Designing a Minibinder Against EF0068

This site on the bacterial protein EF0068 mixes hydrophobic side chains with acidic and basic ones. A binder must cover the nonpolar surface without burying charges that have no partner. The starting point was a helical minibinder of 84 residues.

Target sequence: MFNLFKNKKQEGISITAPCSGRIIPISEVNDPIFSKKVLGEGFAVVPEGNKIYAPLTGRIEAVFPTKHAISIKSDADIEYLIHIGIDTVELEGKPFSIFVNAGEKVTTETLLAEVDFDQIKQAGKDPSVIVVFTKPEQVNEVILNSYTTIYGDSCGKIIL

Starting binder: QQQQQKKKKELKSEAVRLLFELGAVVGSPSGVEAFEEKYEELEALMEKSEDDEETEIMRRYLRKLVRVMLRRAKKEEKEKEKEQ

Here is the predicted structure of the unmutated complex.
């Protein structure tokens, strides 16, 4: 629709890819906890590399005991979860080397983890790296670029 | 009917909040016990929810996650005690 009220810009915060690979919308993730947005808005990357970085500068809230997920609060108070693979909680941390601790400040250039994605695939599990914004009142929409090939590149933005 | 929708919304919001806090809470022994109590209360309430697909999806996800993570957290606690 042609917008005669073109002066209203929605505020957005740029996000970067957590790992190298192909970006897909959250609706394409092969698990309804993510694809039906039960945990919130988000996106995923089908990984082509083994390194994980933070999509938004902030502070680590927690590293899950099973190391498959990291919760982060950004400098703008945006709460999000990096969830590495699907059902990978069952691997009890084996594929994951985590380099950060709760309370640590991180930027989009901070290496958070290295992941043995071959081990995940050998276990019969989907390796997709999912970013979900867990406080729905903070994020109304995720707008994605159609493709990214390297970690840390701008891959879209979140609309508040 | 409006009261029911508000109640379901509160349950899902509480479940997402519990998930986000999970990594922080289970990083300590006292946090593990407190978390287990909160989870059991929430699980019981979600089980009573009628025919809400999203609640059932959340319930299944949380049950698997909590079971494995608590088992892992307790194992790490025992390993630290042996190193003491």
């Amino acid at each position: 629709m042609f917008n005669l009220f073109k002066n209203k810009k929605q505020e957005g915060i740029s996000i970067t890819a957590p790992c190298s690979g192909r970006i897909i919308p959250i609706s394409e993730v092969n698990d309804p906890i993510f694809s039906k947005k039960v945990l919130g808005e988000g996106f995923a990357v089908v990984p082509e590399g083994n390194k994980i970085y933070a999509p938004l500068t902030g502070r680590i809230e927690a590293v899950f005991p099973t190391k498959h997920a990291i919760s982060i609060k950004s400098d703008a108070d945006i709460e999000y979860l990096i969830h590495i693979g699907i059902d990978t909680v069952e691997l009890e941390g084996k594929p994951f080397s985590i380099f950060v601790n709760a309370g640590e400040k991180v930027t989009t250039e901070t290496l958070l983890a290295e992941v043995d994605f071959d081990q995940i695939k050998q276990a019969g599990k989907d390796p997709s790296v999912i970013v979900v914004f867990t406080k729905p009142e903070q994020v109304n929409e995720v707008i994605l670029n159609s493709y990214t090939t390297i970690y840390g590149d701008s891959c879209g933005k979140i609309i508040l | 009917q409006q009261q029911q929708q508000k109640k379901k919304k509160e349950l899902k919001s509480e479940a997402v909040r519990l998930l986000f806090e999970l990594g922080a809470v289970v990083g300590s022994p006292s946090g593990v016990e407190a978390f287990e109590e909160k989870y059991e209360e929430l699980e019981a309430l979600m089980e009573k929810s009628e025919d809400d697909e999203e609640t059932e999806i959340m319930r299944r996800y949380l049950r698997k996650l909590v079971r494995v993570m608590l088992r892992r957290a307790k194992k790490e606690e025992k390993e630290k005690e042996k190193e003491q």

All structures and binding outcomes here were computed, not measured. Mutations always refer to the binder, which approached the target with helices 1 and 3.

1. Y61H changed a helix 3 tyrosine that touched target I33 and L39 and hydrogen-bonded to target H83. By the model's reckoning, this variant was a stronger binder than the starting design, and it was carried forward. Histidine kept only the I33 contact, but the pose shifted: binder F20, A24 and S28 reached target L81, F64 and P65, respectively, while binder L19 lost its packing. The smaller ring may have let the binder settle differently.

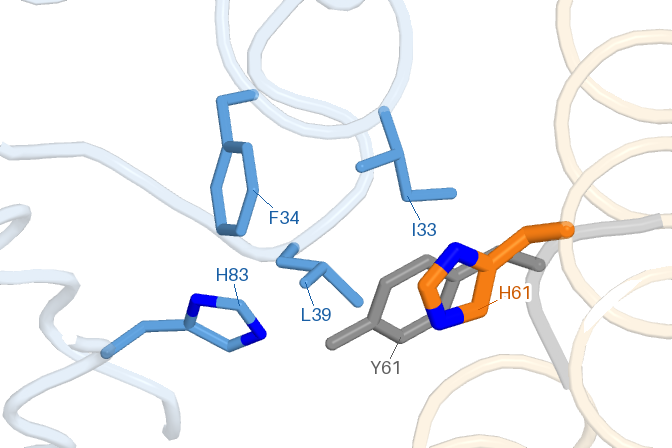
Close-up of Y61H with target I33, F34, L39 and H83, showing the old side chain in gray, the new one in orange and target residues in blue. The close-ups each come from a single predicted structure, whose polar contacts are dashed; the text goes by what most predictions agree on, which may be fewer bonds.

2. G23W, K64Y and V68R replaced a helix 1 glycine grazing target F64 and P65, and two helix 3 residues: a lysine paired with target D31 and D87, and a valine against target V89 and E90. Relative to the best design so far, they made a far poorer predicted binder. Tryptophan reached target F34, L39, F64 and H83, tyrosine hydrogen-bonded to target E90, and arginine paired with target E92. Crowding or the lost lysine salt bridges may have outweighed these additions.

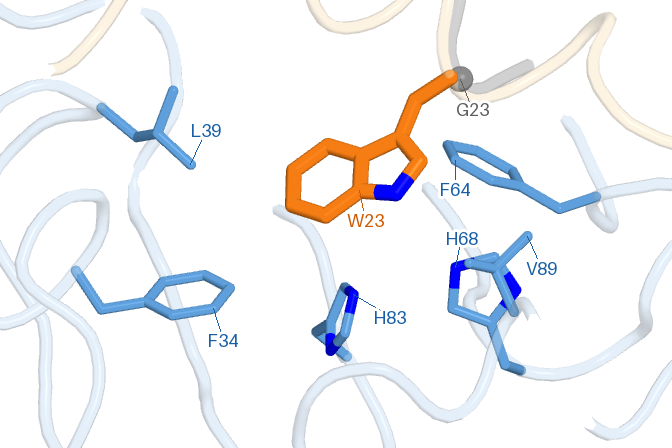
Close-up of G23W with target F34, L39, F64, H68, H83 and V89.

3. L19F, F20I and R72D altered a helix 1 leucine skimming target I33, its neighbor against target L81 and T134, and a helix 3 arginine with no steady contact. So edited, the binder was predicted to bind more strongly, and all three were kept. F19 met target I33 and L39, I20 retained target T134, and D72 stayed free. Binder K12 and S13 gained hydrogen bonds to the target's K37 backbone and E137. Moving the aromatic ring plausibly seated helix 1 better, though no mutation was isolated.

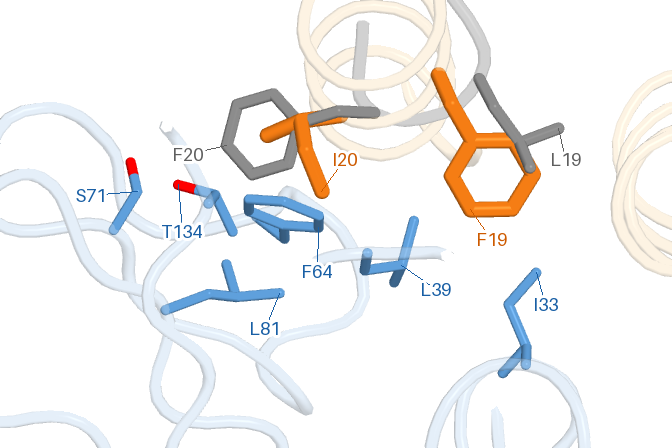
Close-up of F20I and L19F with target I33, L39, F64, S71, L81 and T134.

4. S28F, E53H and M58F changed a loop serine against target P65 and helix 3 residues that paired with target K36 and touched target V38. Introducing them sharply lowered the predicted affinity. The model could not place the binder reliably, so contacts offered no explanation, although three new rings may have been too bulky.

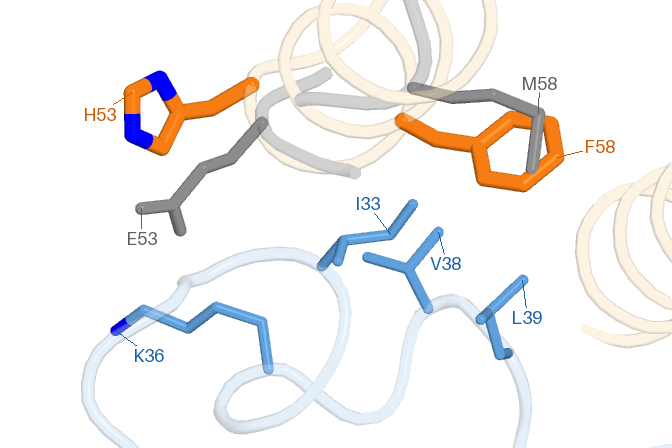
Close-up of M58F and E53H with target I33, K36, V38 and L39.

5. E53V and E54D replaced helix 3 glutamates, one paired with target K36 and one resting on target V38. The modelled grip neither tightened nor loosened appreciably, and the mutations were not kept. D54 still touched target V38, while V53 had no stable partner. The salt bridge apparently contributed little, as is common for solvent-exposed ion pairs.

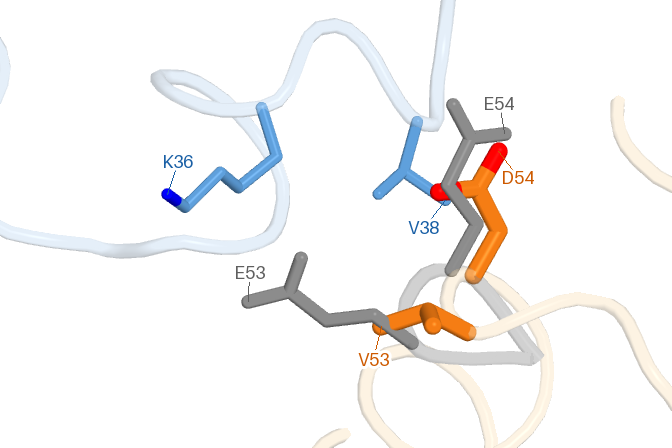
Close-up of E54D and E53V with target K36 and V38.

6. S13Q and I57G changed the serine bonded to target E137 and a helix 3 isoleucine nestled among target P32, I33, K36 and V38. By the model's reckoning, the variant was much weaker than the best design so far. Glutamine moved to target P136, and glycine only brushed target I33. Removing isoleucine probably left a hydrophobic gap and destabilized the helix, though helix 1 also lost its hydrogen bonds.

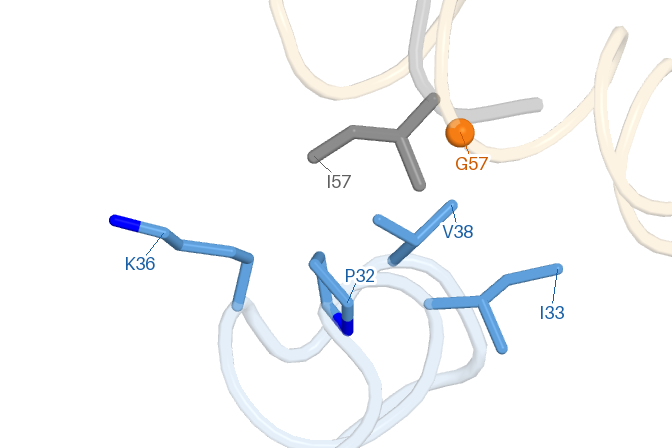
Close-up of I57G with target P32, I33, K36 and V38.

7. V16A, I57T and H61K altered a helix 1 valine against target L39 and T134, the same isoleucine, and the histidine, by then touching target I33 and bonded to target D31. Together they made a poorer predicted binder. Alanine met target V38 and L39, threonine kept only target P32 and I33, and lysine paired with target D31 and D87. The new salt bridges seemingly could not offset thinner nonpolar packing and lost helix 1 hydrogen bonds.

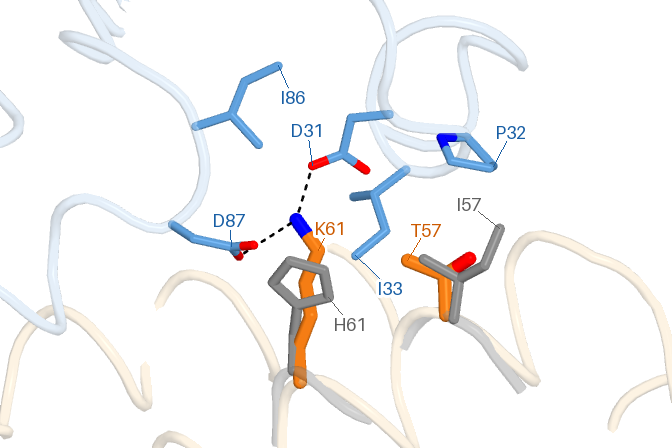
Close-up of I57T and H61K with target D31, P32, I33, I86 and D87, the old binder laid onto the new pose.

8. S13H, G27A and S28N replaced the serine bonded to target E137, a loop glycine near target P65 and T66, and a loop serine on target P65. With these mutations, the binder was expected to bind far less strongly. The loop contacts persisted, while histidine lay against target P136 and E137 without a hydrogen bond. Binder K12, V16 and M58 all lost contacts, as in variant 6, suggesting that a larger residue 13 disturbed the fit.

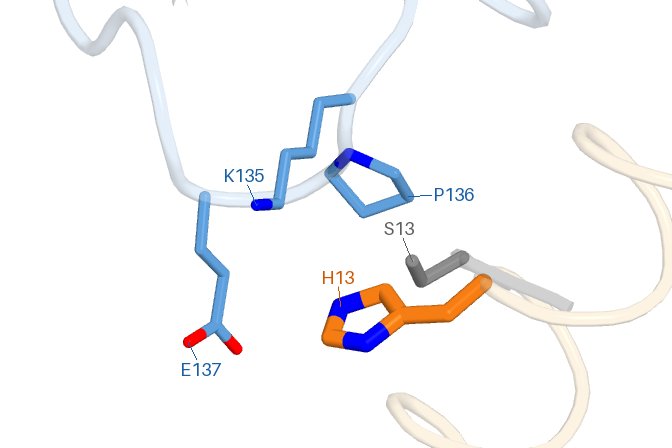
Close-up of S13H with target K135, P136 and E137.

9. V16E, E53D and E54A changed the valine against target L39 and T134 and the glutamates at target K36 and V38. Introducing them greatly reduced the computed affinity. E16 and A54 only grazed target V38, and D53 lost the salt bridge. Since positions 53 and 54 had tolerated change, the likeliest cause was a carboxylate facing nonpolar surface at position 16.

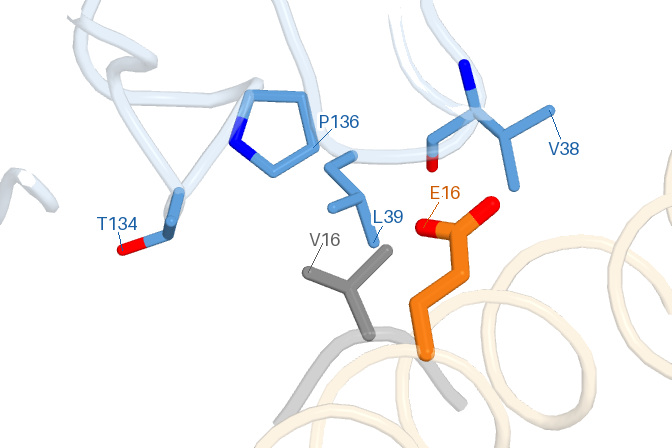
Close-up of V16E with target V38, L39, T134 and P136.

10. K12A, I20V and H61Y altered the lysine bonded to the target's K37 backbone, the isoleucine on target T134, and the histidine at target D31 and I33. The predicted grip loosened. Alanine lost contact, valine still met target T134, and tyrosine kept target I33 while exchanging target D31 for H83. The result agreed with variant 1 in disfavoring tyrosine, but losing the lysine's bond may also have mattered.

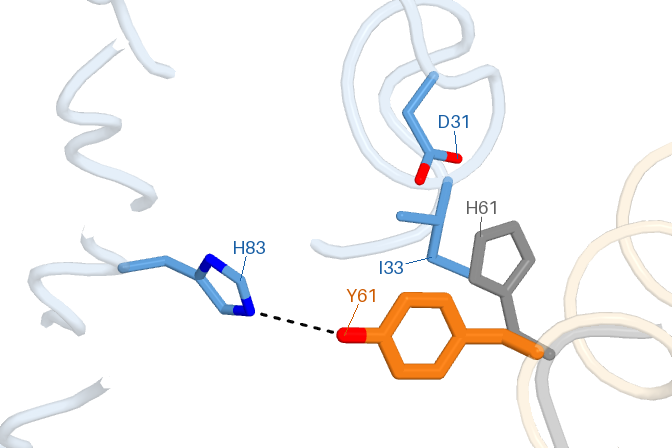
Close-up of H61Y with target D31, I33 and H83.

11. F19M, A24N and E53Q replaced the phenylalanine against target I33 and L39, a helix 1 alanine on target F64, and the glutamate paired with target K36. The model judged this variant much weaker than the best design so far. The pose shifted, and binder K12 and S13 lost their hydrogen bonds. Methionine met target L39 and F64, asparagine drifted toward target E61, A62 and A102, and glutamine only skimmed target K36. Losing a rigid ring while enlarging residue 24 may have unseated helix 1.

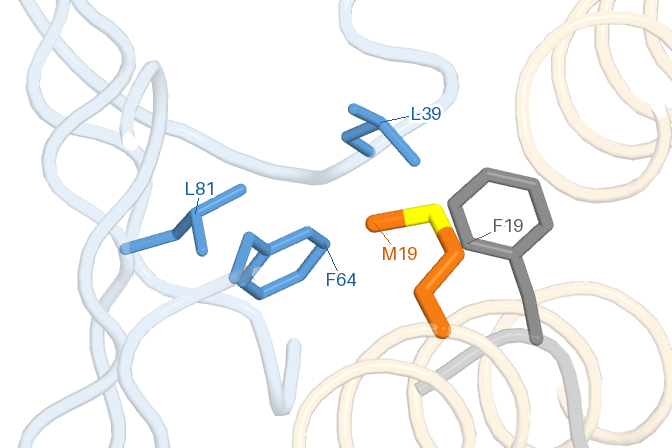
Close-up of F19M with target L39, F64 and L81, the old binder laid onto the new pose.

12. E54I changed only the glutamate resting on target V38. Relative to the best design so far, it made a roughly equivalent predicted binder and was set aside. Isoleucine touched the same residue, while binder V68 lost target V89. Extra hydrophobicity here brought no evident benefit.

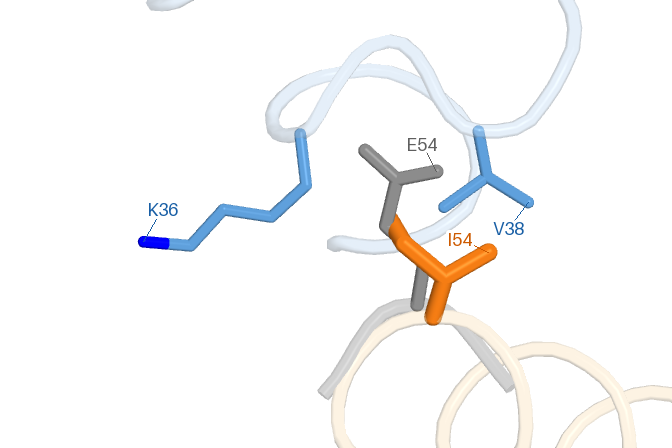
Close-up of E54I with target K36 and V38.

13. V16H, A24G and K75R altered the valine against target L39 and T134, the alanine on target F64, and a helix 3 lysine paired with target E92. So edited, the binder was predicted to bind less strongly. Histidine bonded to the target's V38 backbone and touched target L39 and P136, glycine loosened its contact, and arginine preserved the salt bridge. A polar ring perhaps fitted position 16 less well than valine.

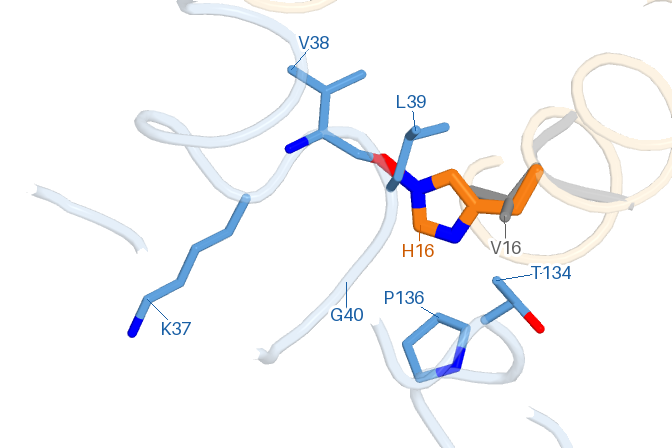
Close-up of V16H with target K37, V38, L39, G40, T134 and P136.

14. G23N and D52K replaced the glycine grazing target F64 and P65 and a helix 3 aspartate with no steady contact. Introducing them raised the predicted affinity, and both were carried forward. Asparagine lay against target F64, perhaps filling space without the bulk of tryptophan. K52 remained free, though its positive charge could have favored this acid-rich site from a distance. Their contributions were not separated.

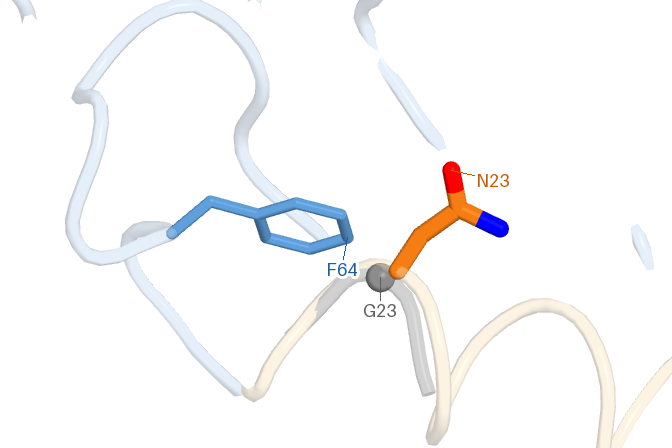
Close-up of G23N with target F64.

15. S13A, A24G and H61N changed the serine bonded to target E137, the alanine on target F64, and the histidine, now only brushing target I33. The modelled grip stayed about the same, and the mutations were not kept. Alanine lost the hydrogen bond, glycine only skimmed target F64 and P65, and asparagine touched target I33. Small size thus seemed more important than hydrogen bonding at position 13, and the tolerance of A24G pointed toward V16H in variant 13.

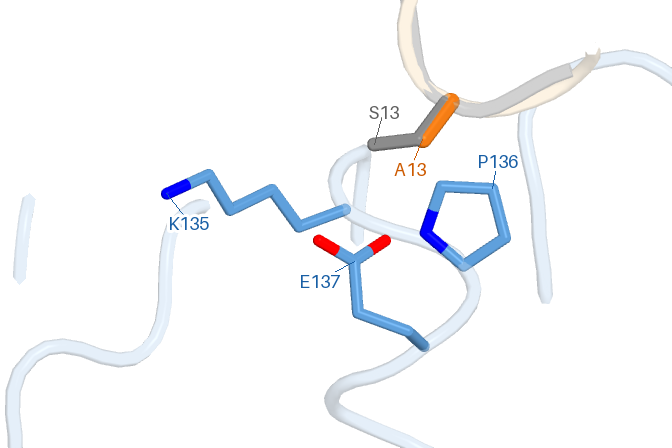
Close-up of S13A with target K135, P136 and E137.

Variant 14 was the best overall, carrying L19F, F20I, G23N, D52K, Y61H and R72D. It was predicted to bind far better than the start, with a confidently modelled interface.

Final binder: QQQQQKKKKELKSEAVRLFIELNAVVGSPSGVEAFEEKYEELEALMEKSEDKEETEIMRRHLRKLVRVMLRDAKKEEKEKEKEQ

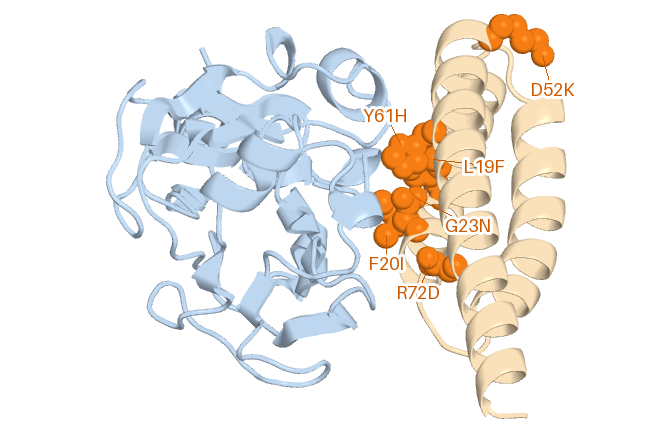
The whole final complex, with the target pale blue, the binder pale orange and side chains that differ from the start as orange spheres.

The predictions favor a nonpolar core: binder V16 and I20 at target T134, F19 across target I33 and L39, and I57 among target P32, I33, K36 and V38, with M58 alongside. They favor small residues at binder positions 13 and 24, a modest one at 23 against target F64, and histidine or asparagine over tyrosine at 61. Around this core, binder K12 bonded to the target's K37 backbone, binder K64 paired with target D87, and binder R71 and K75 paired with target E92. Binder positions 53 and 54 appeared tolerant. Although mostly tested in combination, the changes to avoid appear to be charged or polar residues at 16, shrinking 57, enlarging 13, and crowding the interface with large rings.